Interviewer: The target is a bAvd-like domain-containing protein from Rikenella.

Its sequence is: MAIYDNLEVFKASYDLLLYVFQFTPNVKRDYRYTLAEKIKDNIIELCLCIYRANGAKDRVPDIRQARERLVTIKLMCRMLTDLKQISVRQFAVVCTYTESISRQLQAWQRYSEKVKAEQQAAAVPHA

The starting minibinder is: ESKALKEAIKKFYKYYDENADDEDFKERIKKALLNDPNIVDKMLKKFGVSLKDPKDKKDFYDSMALYVFWRDD

This is the structural model for those sequences.
């Protein structure tokens, strides 16, 4: 992933994955191979959505999917918190990552929508 | 005690909501919740509430953090 190492949103998503990998071994067995595993899968998919968006002609669908994955990740981490499997402080750290990623994805989506609209407007003759 | 805990939580929610349109305020609170080991005692002093039981102080921290971080997506 050398060409994507400097992307801030990809790095933030990858760091979130690493953080989740650090605490999930301490999750009770009943939740480790179910809920915790699904959280990790969703973060991997978030990373893949960002990768695909970077290479796509129209980036909006993949950015939108990435944002949906992020909502799911935060919800599932809240579930672990409610189940007393991670601390509220650990949940707050997750939220710091998800807030940073969310802001970057929103900005990227708005930029991508602007580019698409400008391409459509360029087909109109002008002075 | 449980009554003092409920009072502290209620005062924090009001304090946060009154300033929720101020992005600098929200960032300061989030940073304090993550990085200031004295945040619980500072907020208790601000609200004039005393919590003697360490469990109540932990519950107060948890309530503040959940209110701030869960809401801010």
């Amino acid at each position: 992933m050398a060409i994507y190492d400097n992307l801030e949103v990809f790095k933030a998503s990858y760091d979130l994955l690493l953080y989740v990998f650090q605490f999930t071994p301490n999750v009770k067995r009943d939740y480790r191979y179910t809920l915790a595993e699904k959280i990790k899968d969703n973060i991997i998919e978030l990373c893949l959505c960002i990768y695909r968006a970077n290479g796509a002609k129209d980036r909006v669908p993949d950015i939108r999917q990435a944002r949906e994955r992020l909502v799911t990740i935060k919800l599932m981490c809240r579930m672990l918190t409610d189940l007393k499997q991670i601390s509220v402080r650990q949940f707050a750290v997750v939220c710091t990552y998800t807030e940073s990623i969310s802001r970057q994805l929103q900005a990227w989506q708005r930029y991508s929508e602007k580019v698409k609209a400008e391409q459509q407007a360029a087909a109109v003759p002008h002075a | 005690e449980s009554k003092a805990l409920k009072e502290a939580i209620k005062k924090f929610y009001k304090y946060y909501d009154e300033n929720a349109d101020d992005e600098d305020f929200k960032e300061r609170i989030k940073k304090a919740l993550l990085n200031d080991p004295n945040i619980v005692d500072k907020m208790l002093k601000k609200f004039g509430v005393s919590l003697k039981d360490p469990k109540d102080k932990k519950d107060f921290y948890d309530s503040m953090a959940l209110y701030v971080f869960w809401r801010d997506d």

Designer: All structures and outcomes here come from computation, not from experiment.

Interviewer: What happens when the binder gets F69L/D73Y?

Designer: The pair is predicted to weaken binding greatly. Originally, binder Phe69 rests against target Ala92 and Cys95 and makes a backbone hydrogen bond to target Lys74, which also forms a salt bridge with binder Asp73. The mutant replaces both the phenyl ring and the acid, and has no reliable bound arrangement.

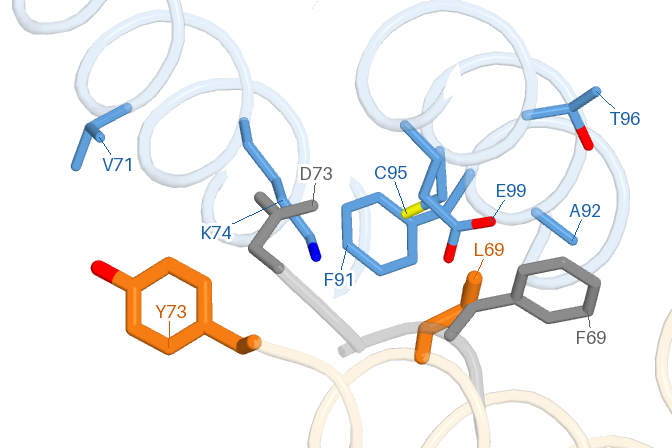
F69L/D73Y is overlaid on the earlier pose near target Lys74, Ala92 and Cys95, with old side chains gray, new ones orange and target residues blue. Throughout, dashed lines are the polar contacts of just the one model drawn; some don't hold up in repeat predictions, and the text doesn't count them.

Interviewer: And N35E/L66H?

Designer: That is predicted to be very harmful. Binder Asn35 only grazes target Arg89, whereas binder Leu66, in helix 4, nestles against target Arg78, Val88 and Phe91. Polar histidine may suit that greasy patch poorly, but the mutant's placement is uncertain and either mutation could contribute.

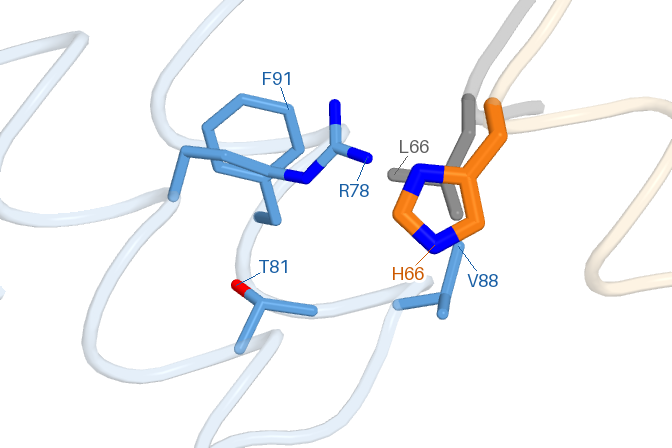
L66H is shown with target Arg78, Thr81, Val88 and Phe91.

Interviewer: What about Y61R/D73A?

Designer: Binding is predicted to weaken sharply, with no dependable pose. Binder Tyr61 brushes target Arg89, so an arginine there might be repelled, while alanine cannot keep the salt bridge to target Lys74.

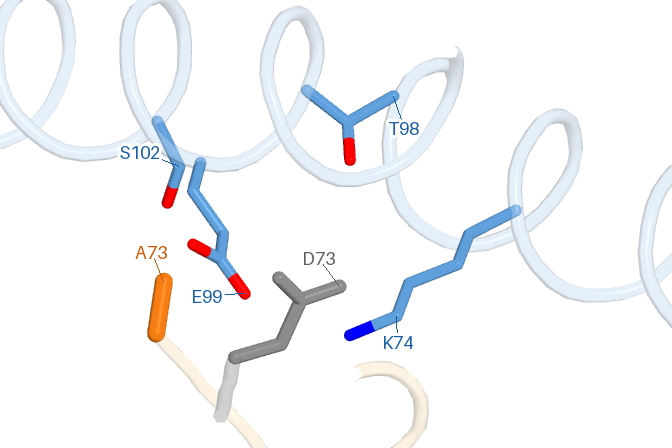
D73A appears near target Lys74 and Glu99.

Interviewer: How does L34E/W70Y fare?

Designer: It is predicted to be severely harmful. Binder Leu34 touches target Ala92 and makes a backbone hydrogen bond to target Arg89. Binder Trp70 spreads across target Lys74, Leu75, Arg78 and Phe91. Both mutations reduce hydrophobic surface, perhaps explaining why the mutant cannot be placed reliably.

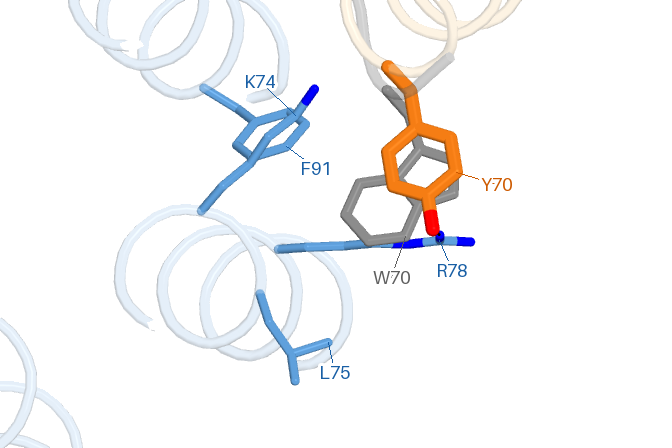
W70Y is drawn with target Lys74, Leu75, Arg78 and Phe91.

Interviewer: And F69W/W70E?

Designer: Together they are predicted to be harmless, without a gain, so the starting design remains the baseline. Binder Trp69 keeps the phenylalanine's contacts. Binder Glu70 gives up target Lys74 and Leu75 but still lies against target Arg78 and Phe91. Its new salt bridge with that arginine may offset the loss.

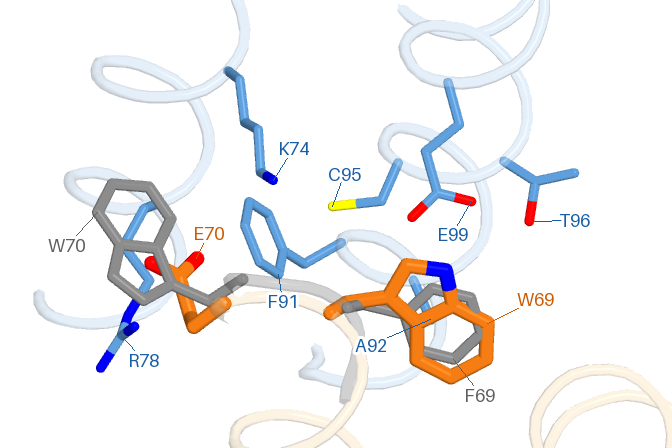
F69W/W70E is shown with target Arg78, Phe91, Ala92 and Cys95.

Interviewer: What does F69I do alone?

Designer: It is predicted to weaken binding greatly, leaving no trustworthy pose. Isoleucine is hydrophobic too, but short and branched. Since tryptophan preserves the contacts, the target surface at Ala92 and Cys95 seems to favor a broad aromatic ring.

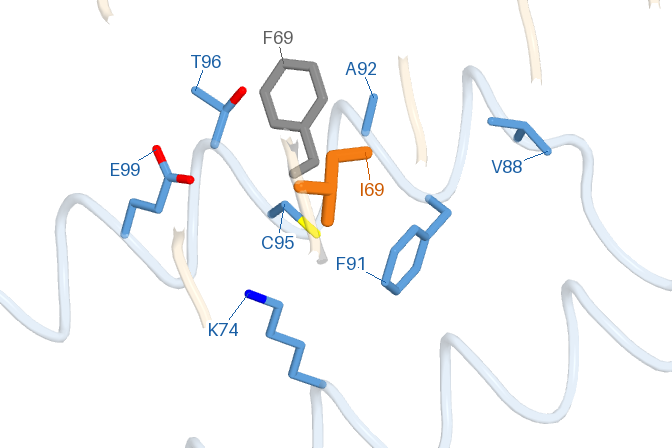
F69I is overlaid on the earlier pose beside target Ala92 and Cys95.

Interviewer: And W70F?

Designer: This mutation is predicted to be harmful. The smaller ring retains target Arg78 and Phe91, but loses the packing against target Lys74 and Leu75 and the backbone hydrogen bond to that lysine. Unlike glutamate, it offers no salt bridge that might compensate.

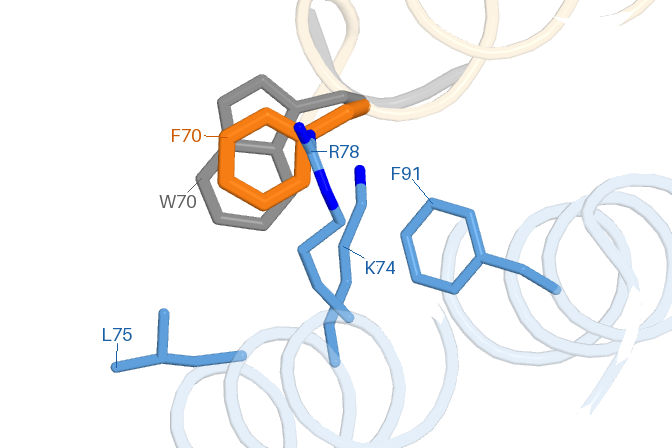
W70F appears with target Lys74, Leu75, Arg78 and Phe91.

Interviewer: What comes of D72H?

Designer: Predicted binding is essentially unchanged, and the baseline stays. Asp72, in the binder's terminal loop, sits near the similarly negative target Glu99. Histidine removes that pairing but makes no lasting contact.

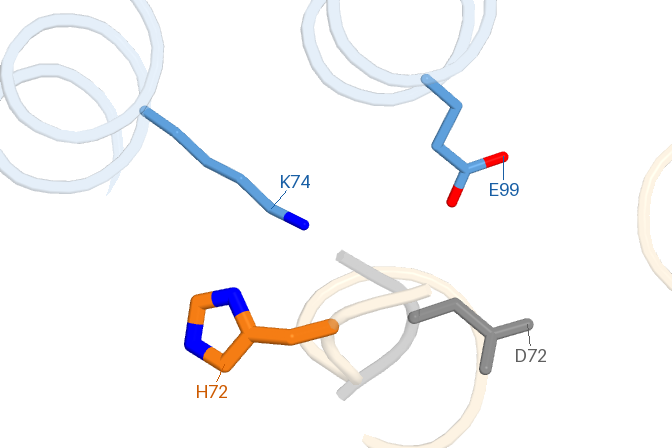
D72H is drawn near target Lys74 and Glu99.

Interviewer: And D72S?

Designer: Serine is predicted to strengthen binding, so D72S enters the baseline. It also removes the acid, and lightly touches target Lys74, Cys95 and Glu99. Given the histidine result, charge relief alone seems insufficient; a small polar side chain may simply fit better.

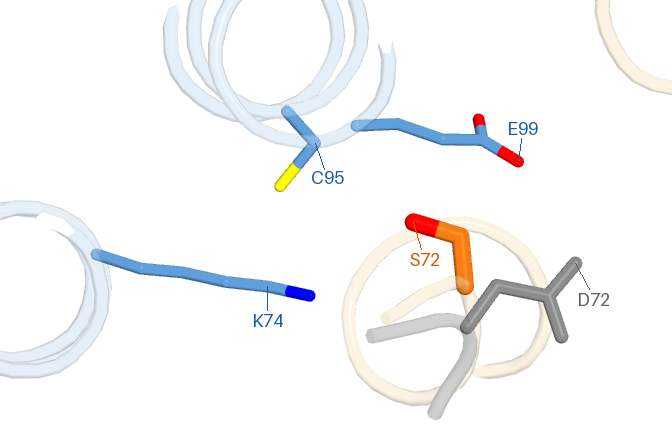
D72S is shown with target Lys74, Cys95 and Glu99.

Interviewer: What does K30Y do to that baseline?

Designer: It is predicted to weaken binding. Lys30, in binder helix 2, forms a salt bridge with target Glu99, although the positive target Arg103 is nearby. Tyrosine merely skims the glutamate, so losing the bridge is a plausible cost.

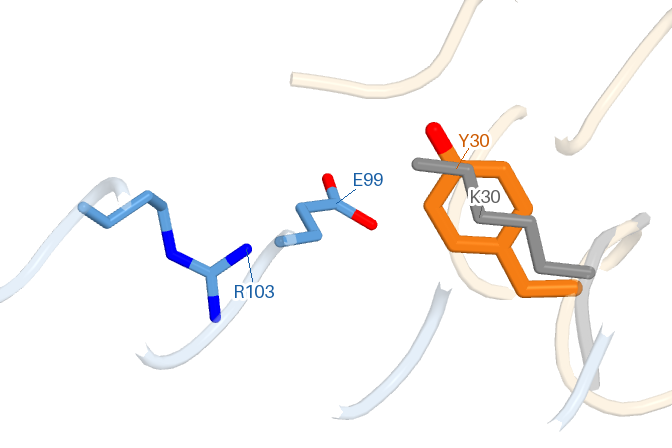
K30Y appears beside target Glu99 and Arg103.

Interviewer: How about K30R/Y61W?

Designer: The pair is predicted to be helpful, and both are carried forward. Binder Trp61 lies against target Val88 and Arg89, where tyrosine hardly reached the latter. Binder Arg30 loses the bridge to target Glu99 while staying near target Arg103, and binder Leu34 slips off target Ala92. The larger ring may outweigh those losses, though this mutant doesn't isolate it.

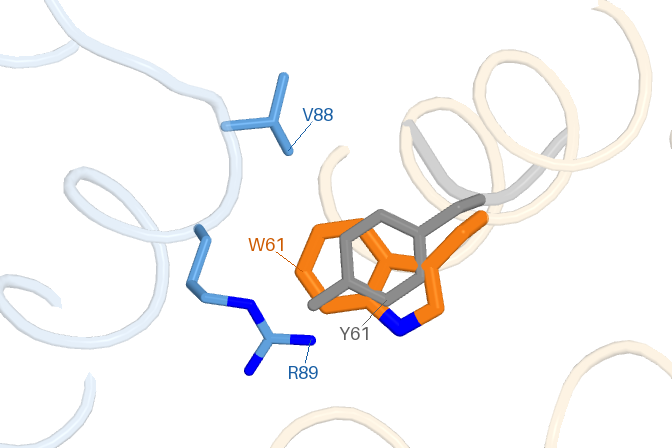
Y61W is drawn with target Val88 and Arg89.

Interviewer: And N35E by itself?

Designer: It is predicted to be neutral and isn't kept. In this baseline, neither asparagine nor glutamate at binder position 35 touches the target consistently.

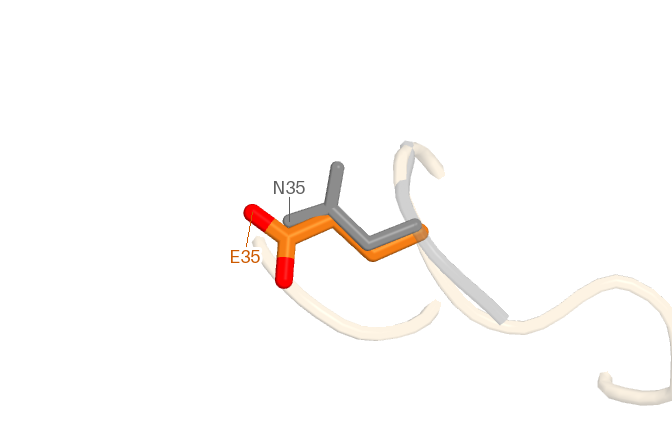
N35E is shown with no target residue close enough to draw.

Interviewer: What happens with W70Y/S72E?

Designer: Predicted binding weakens greatly, so neither is kept. Like phenylalanine, binder Tyr70 holds target Arg78 and Phe91 but loses Lys74 and Leu75. Binder Glu72 returns a negative charge to the vicinity of target Glu99. Both could contribute.

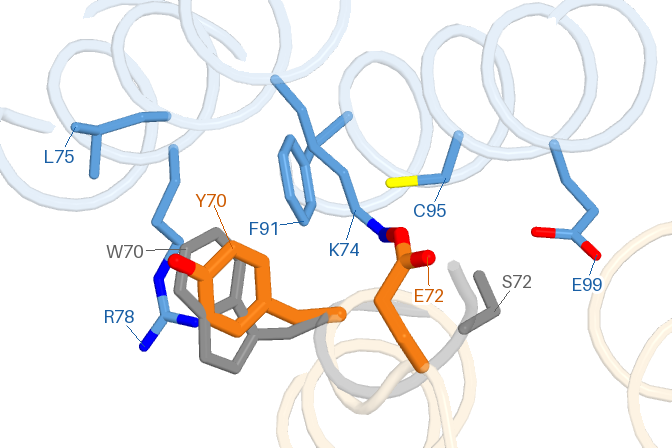
W70Y/S72E appears with target Lys74, Arg78, Phe91 and Glu99.

Interviewer: And L66K/F69W?

Designer: This mutant is predicted to be very harmful. Binder Lys66 keeps target Val88, loses target Arg78 and Phe91, and brings its charge near target Lys84. Binder Trp69 still covers target Ala92 and Cys95, but both it and binder Trp70 lose their backbone hydrogen bonds to target Lys74. Trp70 also trades target Lys74 and Leu75 for Thr81. Because F69W was tolerated alongside W70E, the new lysine is the likelier cause.

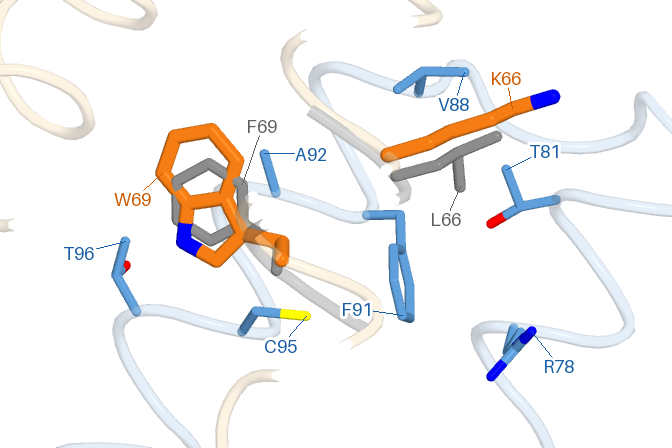
L66K/F69W is shown with target Arg78, Val88, Phe91 and Cys95.

Interviewer: What about E1M/R30K?

Designer: Binding is predicted to strengthen, and this becomes the baseline. Binder Lys30 regains its salt bridge with target Glu99. Binder Glu27 gains one with target Arg103 while also nearing Glu99, and binder Asp73 loses its bridge to target Lys74. Binder position 1 makes no steady contact before or after, so the charge pairs are the more plausible explanation, though E1M cannot be excluded.

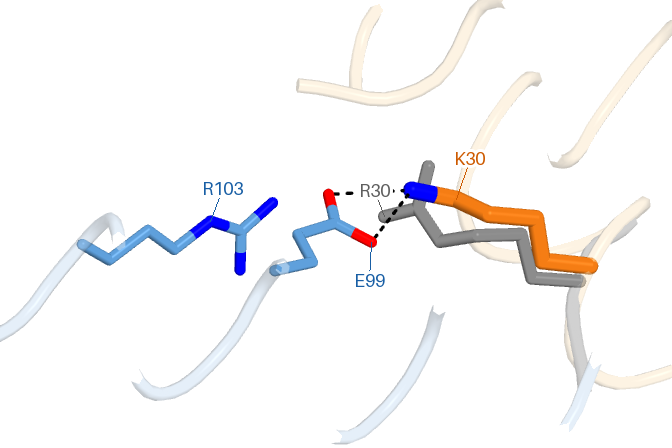
R30K is drawn beside target Glu99 and Arg103.

Interviewer: How does E27K/W61Y fare?

Designer: It is predicted to weaken binding substantially. Binder Lys27 leaves the target, giving up the bridge to target Arg103. Binder Tyr61 loses target Val88 and only brushes Arg89. Binder Leu34 recovers its contact with target Ala92, apparently too little to compensate.

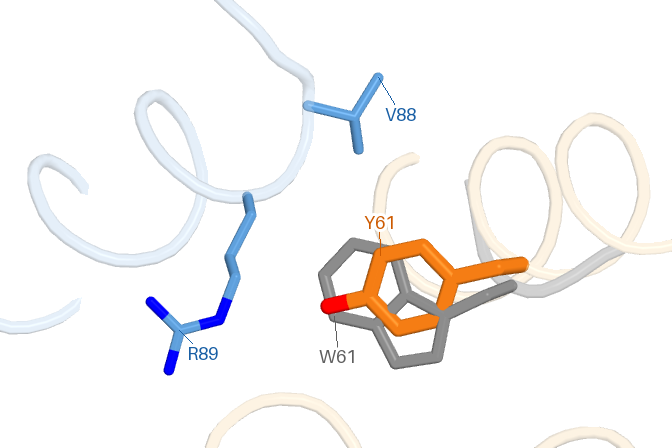
W61Y appears with target Val88 and Arg89.

Interviewer: And D62P/F69N?

Designer: The combination is predicted to be highly harmful, with no credible bound pose. Binder Asp62 leans on target Val88, and proline there may disrupt helix 4. Asparagine meanwhile removes the ring facing target Ala92 and Cys95. Their effects can't be separated.

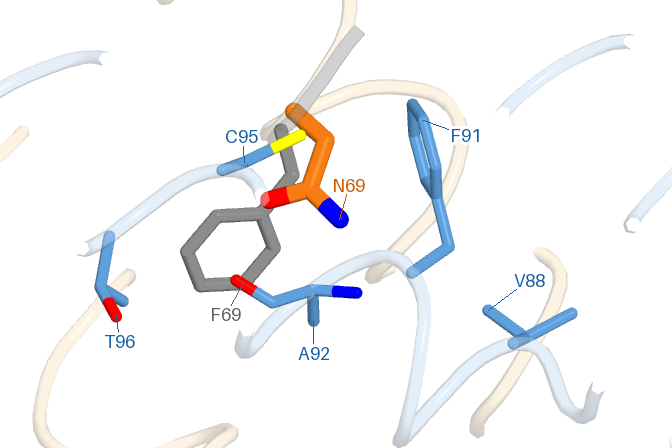
F69N is overlaid on the earlier pose near target Phe91, Ala92 and Cys95.

Interviewer: Which design comes out best overall?

Designer: The one carrying E1M/Y61W/D72S, with position 30 back to lysine. It is predicted to bind far more strongly than the start, and its Ser72 now makes a backbone hydrogen bond to target Lys74.

Its sequence is: MSKALKEAIKKFYKYYDENADDEDFKERIKKALLNDPNIVDKMLKKFGVSLKDPKDKKDFWDSMALYVFWRSD

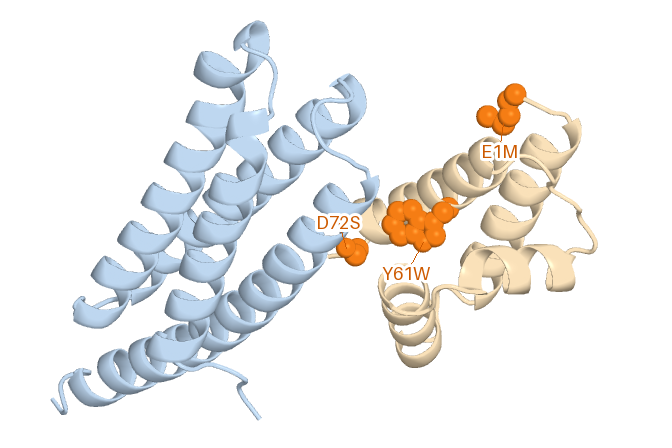
The whole final complex shows the target in pale blue, the binder in pale orange, and side chains differing from the start as orange spheres.

Interviewer: So what does this target want from a binder?

Designer: The predictions favor a hydrophobic face on binder helix 4: tryptophan at 61 against target Val88 and Arg89, leucine at 66 against target Arg78, Val88 and Phe91, and an aromatic ring at 69 over target Ala92 and Cys95. At binder position 70, tryptophan reaches target Lys74 and Leu75, although glutamate is tolerated together with F69W.

Around that face, they favor binder Lys30 and Glu27 pairing with target Glu99 and Arg103 respectively, and a small, uncharged serine at binder position 72. They argue against isoleucine at 69, a smaller ring at 70 and tyrosine at 30. With less certainty, since the evidence comes from paired mutations, they also discourage polar or charged residues at 66, proline at 62, lysine at 27 and glutamate at 72.